# Editing a nanobody against 6-carboxy-5,6,7,8-tetrahydropterin synthase

The target, bacterial 6-carboxy-5,6,7,8-tetrahydropterin synthase: MWIISKEFRFDAAHKLPHHDGKCQRLHGHSFVGKVSIKSDSLKSEGSQVGMVLDYGIIKKYLEPMRDRYLDHHYLNESTGLENPTSEELARWIFNYLKQDGLEGLYSVEIQETCTSSCIYFGEDEA

The starting nanobody, numbered sequentially along its chain: QVQLVETGGGLVQAGGSLRLSCAASGRTDRIHAIAWFRQAPGTEREFVALIYLLGKANYADSVKGRFVISRDNDKNMAYLQMNSLKSEDTAIYYCGAQVRFRNYIGTEPSDYDYWGQGTQVTVSS

The predicted pose of the binder on its target:
Amino acid sequence: MWIISKEFRFDAAHKLPHHDGKCQRLHGHSFVGKVSIKSDSLKSEGSQVGMVLDYGIIKKYLEPMRDRYLDHHYLNESTGLENPTSEELARWIFNYLKQDGLEGLYSVEIQETCTSSCIYFGEDEA
Amino acid sequence: QVQLVETGGGLVQAGGSLRLSCAASGRTDRIHAIAWFRQAPGTEREFVALIYLLGKANYADSVKGRFVISRDNDKNMAYLQMNSLKSEDTAIYYCGAQVRFRNYIGTEPSDYDYWGQGTQVTVSS
């Protein structure tokens, strides 16, 4: 079994309207995201032989999403999330990439601060 | 704001084929998904197919295997190749653009933020 990962960064603003502190007001962060792909096998032929998935392919999924919705955006508006916590962002990003067709998507991790992070592994559908 | 224009409709015999085109202009950099819907007289607008930015597609069961949606992001175009057409495929076909991400597959008209004017497809027996 292999897990490969790709980091990406974005600077964004958000409000947490239900927070009982300063985060209720508009504020910004430098976020670090990490997307992980899991596979039990490597590609056996073609240009990706010996790989789980080409990192350039992962980048093709990440960059449009990052540029259109995350980097230099007000997340409450750009994502439509009422309360864009790290947990809600990780889930939003995971679901976006899954819907866009990124195969093998295992987890999305969001670091809002240097010392803390949230990892979302997806959820079973009812 | 996004503008959408459909072309390619017309009259075709049952068993025949048509290719519809949807040309997008304006803020096309914000389009997440493009979909085709259709409306026959006396019915509601019905989901046909959608395609996401990088090519993943979903189809209504009634058209699966007969219709193929595709997308050319460099030209801001989406296409619906309709094969093995049946009389029940007769409708006005609309393209819709989804800008706001929805955390579900958007098969309802309310899931789409912009619409074209529609193009008539008529399948004769």

All structures and outcomes here are computed predictions, with no binding measurements behind them.

## Trial 1

Q: What happens when the binder takes H32→N in CDR1 and L54→K in CDR2?

A: The variant ranks far worse than the starting design, which remains the baseline. Binder H32 hydrogen-bonds to target Y96 and Q99, and binder L54 rests against target Y61. The variant cannot be placed reliably on the target. A shorter side chain at 32 or a positive charge near target K60 could be responsible.

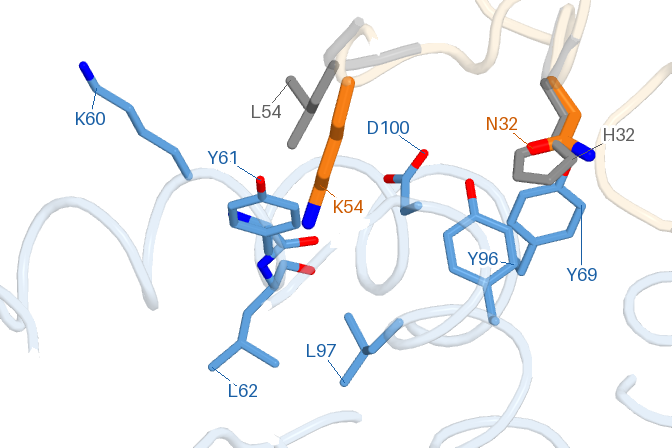
H32→N and L54→K overlaid on the baseline pose near target K60, Y61 and Y96, with old side chains gray, new ones orange and target residues blue. Throughout, dashed lines are the polar contacts of just the one model drawn; the text follows the consensus of the predictions, so the two can differ.

## Trial 2

Q: How do the CDR2 edits Y52→S and L54→Y fare?

A: They are predicted to be strongly deleterious and are dropped. Serine removes the ring that binder Y52 lays against target Q99, while tyrosine adds bulk where binder L54 meets target Y61. No dependable complex emerges, so lost packing and crowding both remain conjectures.

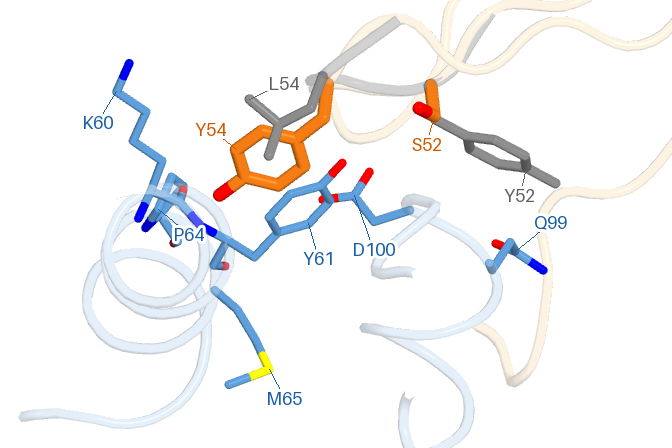
Y52→S and L54→Y overlaid on the baseline pose near target Y61, Q99 and D100.

## Trial 3

Q: What comes of L54→Q in CDR2 with I105→S in CDR3?

A: The pair is predicted to be neutral, and the baseline stands. Like leucine, binder Q54 touches target Y61, but it also packs against target K60 and D100 and hydrogen-bonds to both. Binder I105 only grazes target Q99, and serine has no lasting contact. Elsewhere, the backbone of binder L53 gains a bond to target D100, while that of binder R102 loses its bond to target Q99. Gains and losses may cancel.

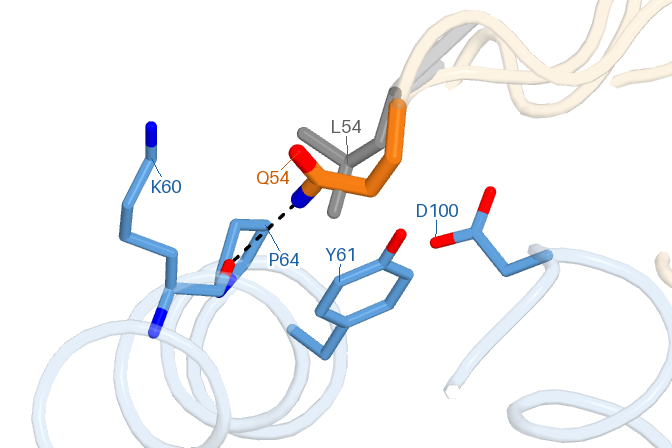
L54→Q beside target K60, Y61, P64 and D100.

## Trial 4

Q: What is the effect of R30→S in CDR1 with L54→H in CDR2?

A: The variant ranks better and becomes the baseline. Binder R30 only brushes target R68, Y69 and H73, whereas S30 bonds to R68 through its backbone. Binder H54 keeps leucine's contact with target Y61 and adds hydrogen bonds to target D100 and the K60 backbone. Binder L53 trades packing against target R68 for a backbone bond to D100, and binder K56 bonds to the target K98 backbone.

Less positive charge near R68 and a polar partner for D100 are both plausible benefits, which this trial cannot separate.

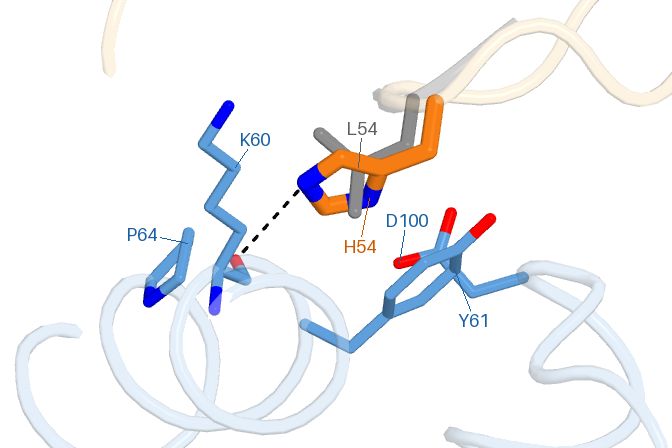
L54→H beside target K60, Y61, P64 and D100.

## Trial 5

Q: How does the design respond to N58→K in CDR2?

A: It ranks far worse, so asparagine stays. Binder N58 has no persistent contact with the target, yet with lysine there is no credible docked arrangement. The contacts do not explain this result.

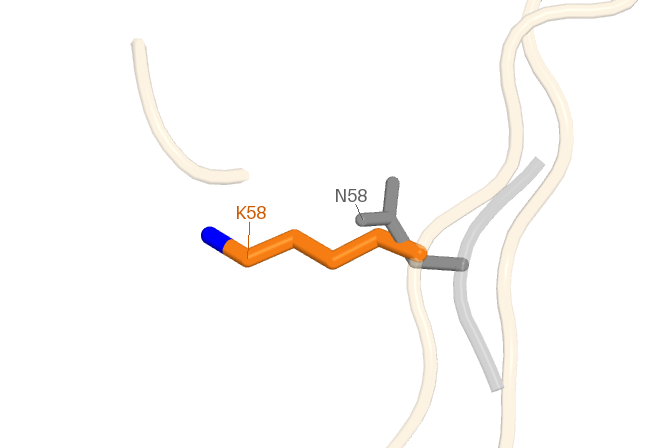
N58→K, with no target residue close enough to draw.

## Trial 6

Q: What does H54→Q in CDR2 do on its own?

A: It is predicted to be neutral, and the baseline keeps H54. Glutamine, like histidine, bonds to the target K60 backbone and lies against target Y61 and D100, although binder K56 loses its bond to target K98. Either polar side chain seems to suit this spot. Since glutamine also roughly matches leucine in trial 3, the gain in trial 4 may owe much to R30→S.

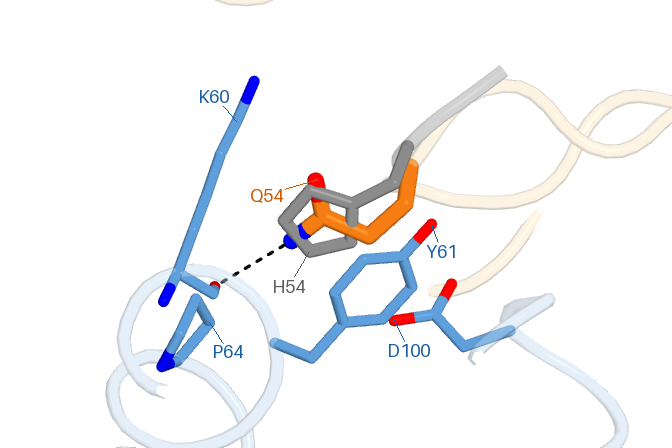
H54→Q beside target K60, Y61, P64 and D100.

## Trial 7

Q: Where does R102→Q in CDR3 leave the design?

A: It ranks about the same, and the edit is not kept. Both residues hydrogen-bond to target Q99 through the binder's backbone, which probably explains why this side-chain swap matters little.

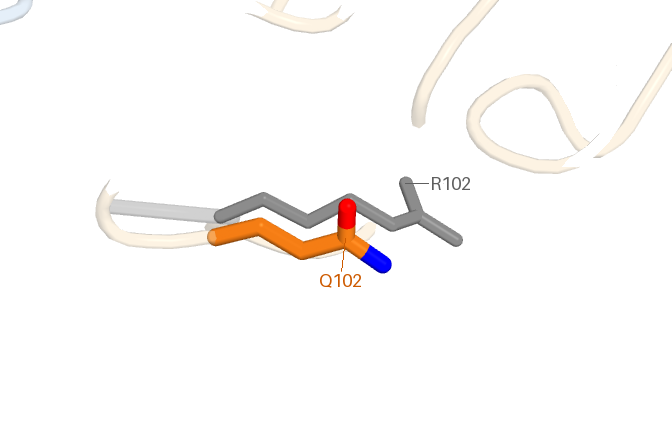
R102→Q, with no target residue near enough to be shown.

## Trial 8

Q: What follows from H54→R in CDR2 with R100→Q in CDR3?

A: The pair is predicted to be strongly deleterious and is discarded. Binder H54 fits among target K60, Y61 and D100, while binder R100 only skims target Y69. The variant has no trustworthy pose. As with lysine in trial 1, a long cationic side chain may be unwelcome beside K60, but a second edit clouds both cases.

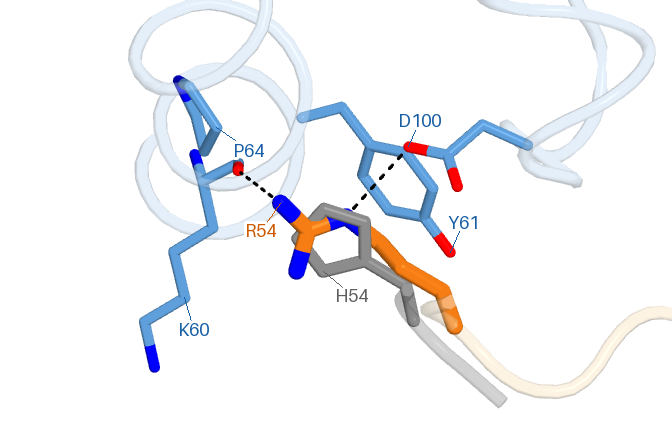
H54→R beside target K60, Y61, P64 and D100.

## Trial 9

Q: How do H32→Y in CDR1 and L53→P in CDR2 compare with the baseline?

A: Together they are predicted to be beneficial, and both are carried forward. Binder Y32 still packs against target Y96 and also reaches D100, replacing histidine's bonds to target Y96 and Q99 with bonds to the Y96 and D100 backbones. Binder P53 sits against D100, giving up leucine's contact with target P64 and its backbone bond to D100. Binder Y52 gains a bond to Q99 and packing against D100, while binder K56 lets go of target K98 and G101.

Tyrosine's reach and proline's rigidity may gather the loops around D100, though neither edit can be credited alone.

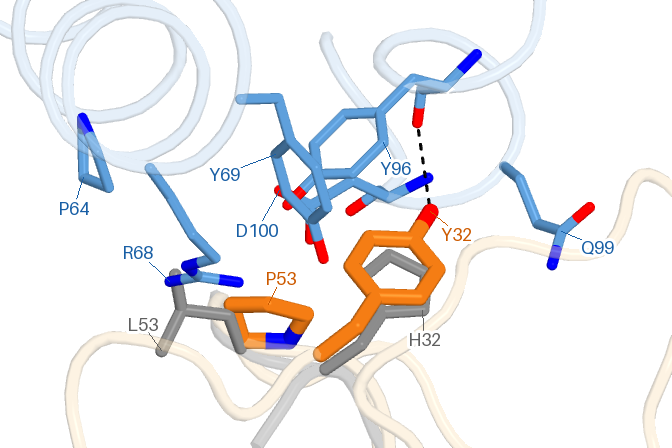
H32→Y and L53→P near target P64, Y96, Q99 and D100.

## Trial 10

Q: What happens with F101→R in CDR3?

A: The variant ranks far worse, leaving the baseline unchanged. Binder F101 nestles among target W92, N95, Y96 and Q99, and with arginine no reliable complex is predicted. This helical surface, with its aromatic residues, probably prefers a flat nonpolar ring to a flexible charged chain.

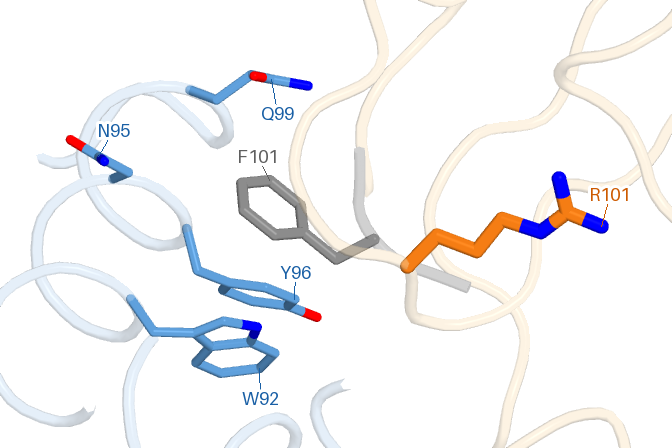
F101→R overlaid on the baseline pose among target W92, N95, Y96 and Q99.

## Trial 11

Q: What about F101→D with Y104→V, both in CDR3?

A: The combination is predicted to be strongly deleterious and is set aside. Binder Y104 makes only glancing contact with target Q99 in this baseline, whereas F101 is well packed. The variant's placement is uncertain. Given trial 10, swapping that ring for a charge is the likelier cause.

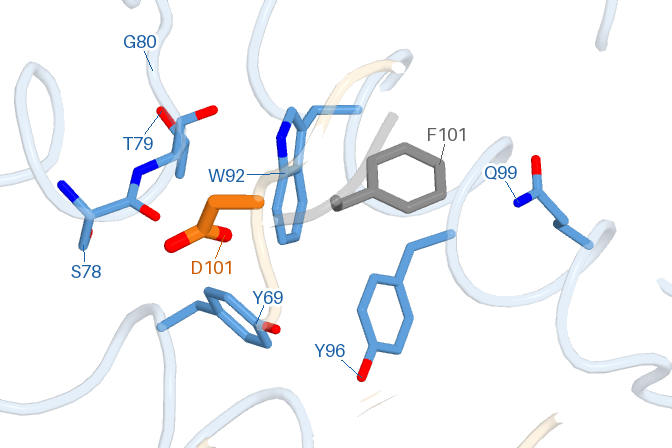
F101→D overlaid on the baseline pose near target Y69, W92, Y96 and Q99.

## Trial 12

Q: What does S30→R, restoring the original CDR1 residue, do?

A: It ranks worse, so serine stays. Binder S30 lies against target R68. Arginine instead hydrogen-bonds to target H73 and, through its backbone, to target Y69, while binder V99 loses its own backbone bond to Y69. That loss, or repulsion from R68, may outweigh the new bonds. This isolated edit supports a role for serine in trial 4.

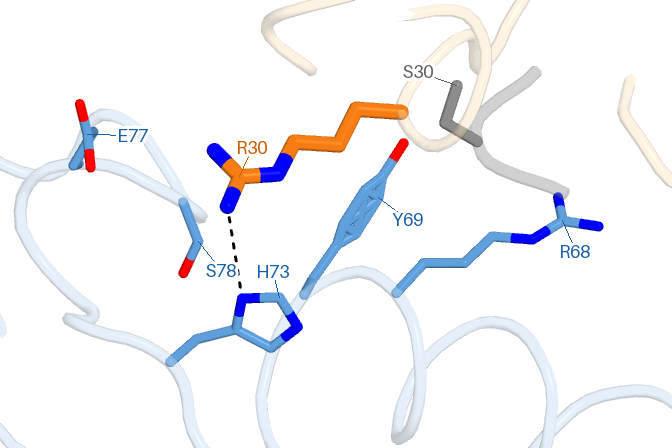
S30→R near target R68, Y69 and H73.

## Trial 13

Q: How does Y104→V in CDR3 fare alone?

A: It is predicted to be beneficial and joins the baseline. Where tyrosine hardly reaches target Q99, binder V104 bonds to it through its backbone, although binder Y52 loses its hydrogen bond to Q99. The smaller side chain may let the loop settle against the target helix. This also points to F101→D as the problem in trial 11.

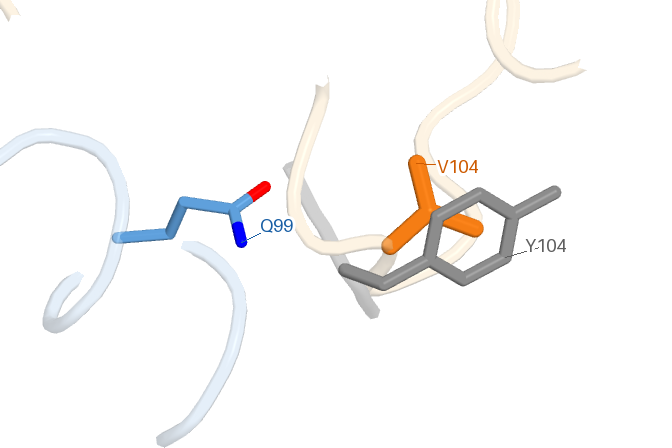
Y104→V beside target Q99.

## Trial 14

Q: What results from the CDR3 edits V99→T and I105→E?

A: The variant ranks better and becomes the baseline. Binder V99 has a backbone bond to target Y69, while T99 only brushes target R68 and Y69. Neither residue at binder position 105 holds a steady contact. The contacts do not account for the gain, and either edit could be its source.

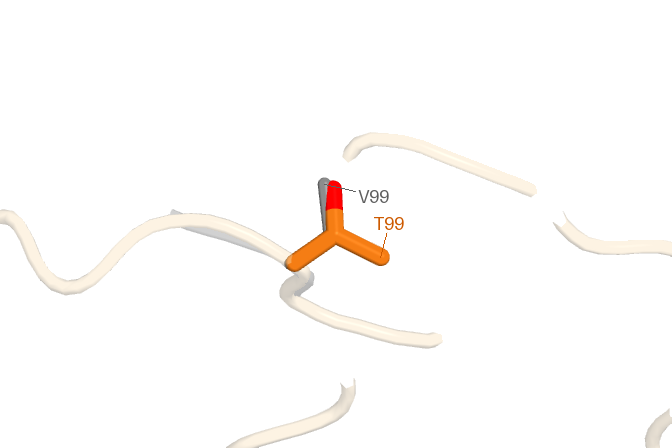
V99→T, with no target residue close enough to draw.

## Trial 15

Q: What is the effect of P53→N in CDR2?

A: It is predicted to be strongly deleterious, and proline is retained. Binder P53 presses against target D100, while the asparagine variant finds no convincing pose. Both leucine and proline support a modelled complex, so this position may prefer a nonpolar side chain, with proline perhaps also steadying the loop.

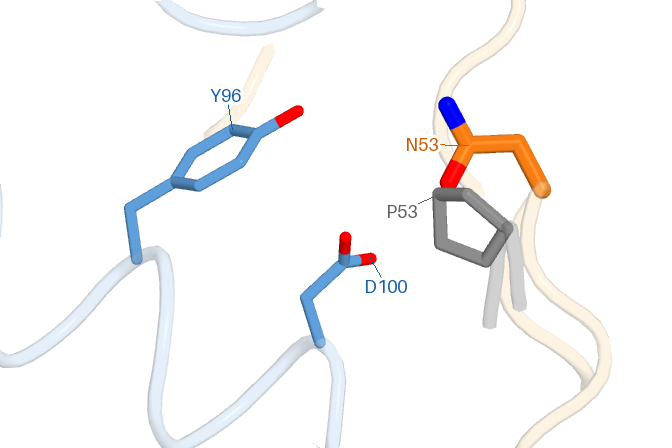
P53→N near target Y96 and D100.

## Trial 16

Q: How does the design respond to Y52→T with H54→M in CDR2?

A: It ranks worse, and neither edit is kept. Binder T52 touches and hydrogen-bonds to target D100 but lacks tyrosine's packing against target Q99. Binder M54 keeps histidine's packing and backbone bond, but loses its side-chain bonds to target D100 and the K60 backbone. Binder Y32 also loses packing against Q99 and D100, and binder K56 loses a bond to Q99 as binder N103 gains one. The missing ring, the missing polar bonds or both may be responsible.

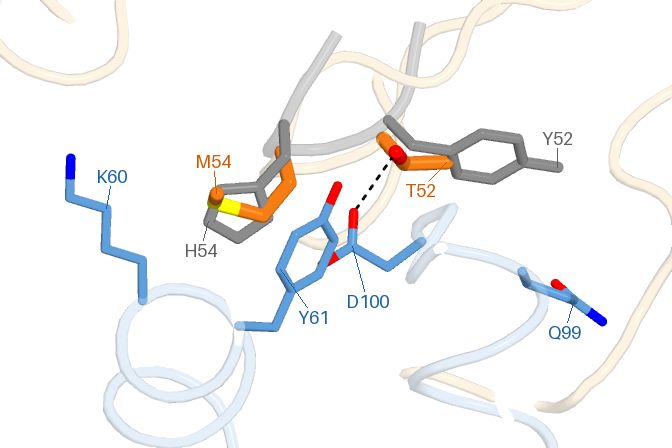
Y52→T and H54→M near target K60, Y61, Q99 and D100.

## What this target wants from a binder

The best design overall comes from trial 14: QVQLVETGGGLVQAGGSLRLSCAASGRTDSIYAIAWFRQAPGTEREFVALIYPHGKANYADSVKGRFVISRDNDKNMAYLQMNSLKSEDTAIYYCGAQTRFRNVEGTEPSDYDYWGQGTQVTVSS

It carries R30→S, H32→Y, L53→P, L54→H, V99→T, Y104→V and I105→E. It ranks far better than the start, and its interface is predicted with confidence.

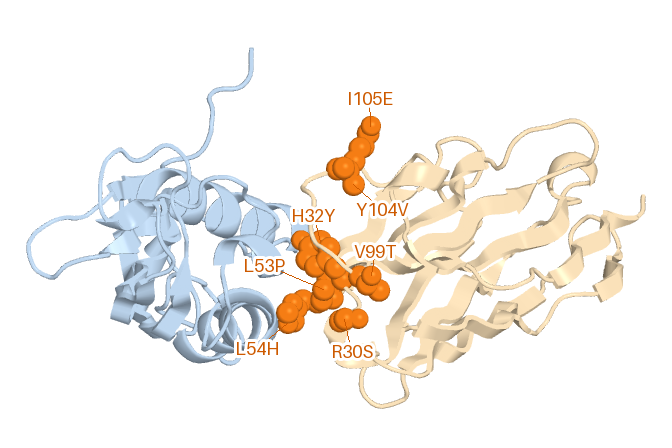
The whole final complex, with the target pale blue, the binder pale orange and side chains that differ from the start as orange spheres.

The predictions favor a nonpolar aromatic ring at binder position 101, set against target W92, N95, Y96 and Q99. Around target Q99 and D100, they favor binder tyrosines at 32 and 52 and proline at 53, although the tyrosines are tested only in paired edits. Binder position 54 suits a neutral hydrogen-bond donor, histidine or glutamine, between target K60, Y61 and D100.

Smaller side chains are favored at binder positions 30 and 104: serine near target R68, and valine where the backbone meets target Q99. Binder T99 and E105 are favored as a pair for unclear reasons, while position 102 accepts arginine or glutamine.

On the binder, the predictions argue against a charge at 101, asparagine at 53, arginine at 30, lysine at 58 and, less certainly, lysine or arginine at 54.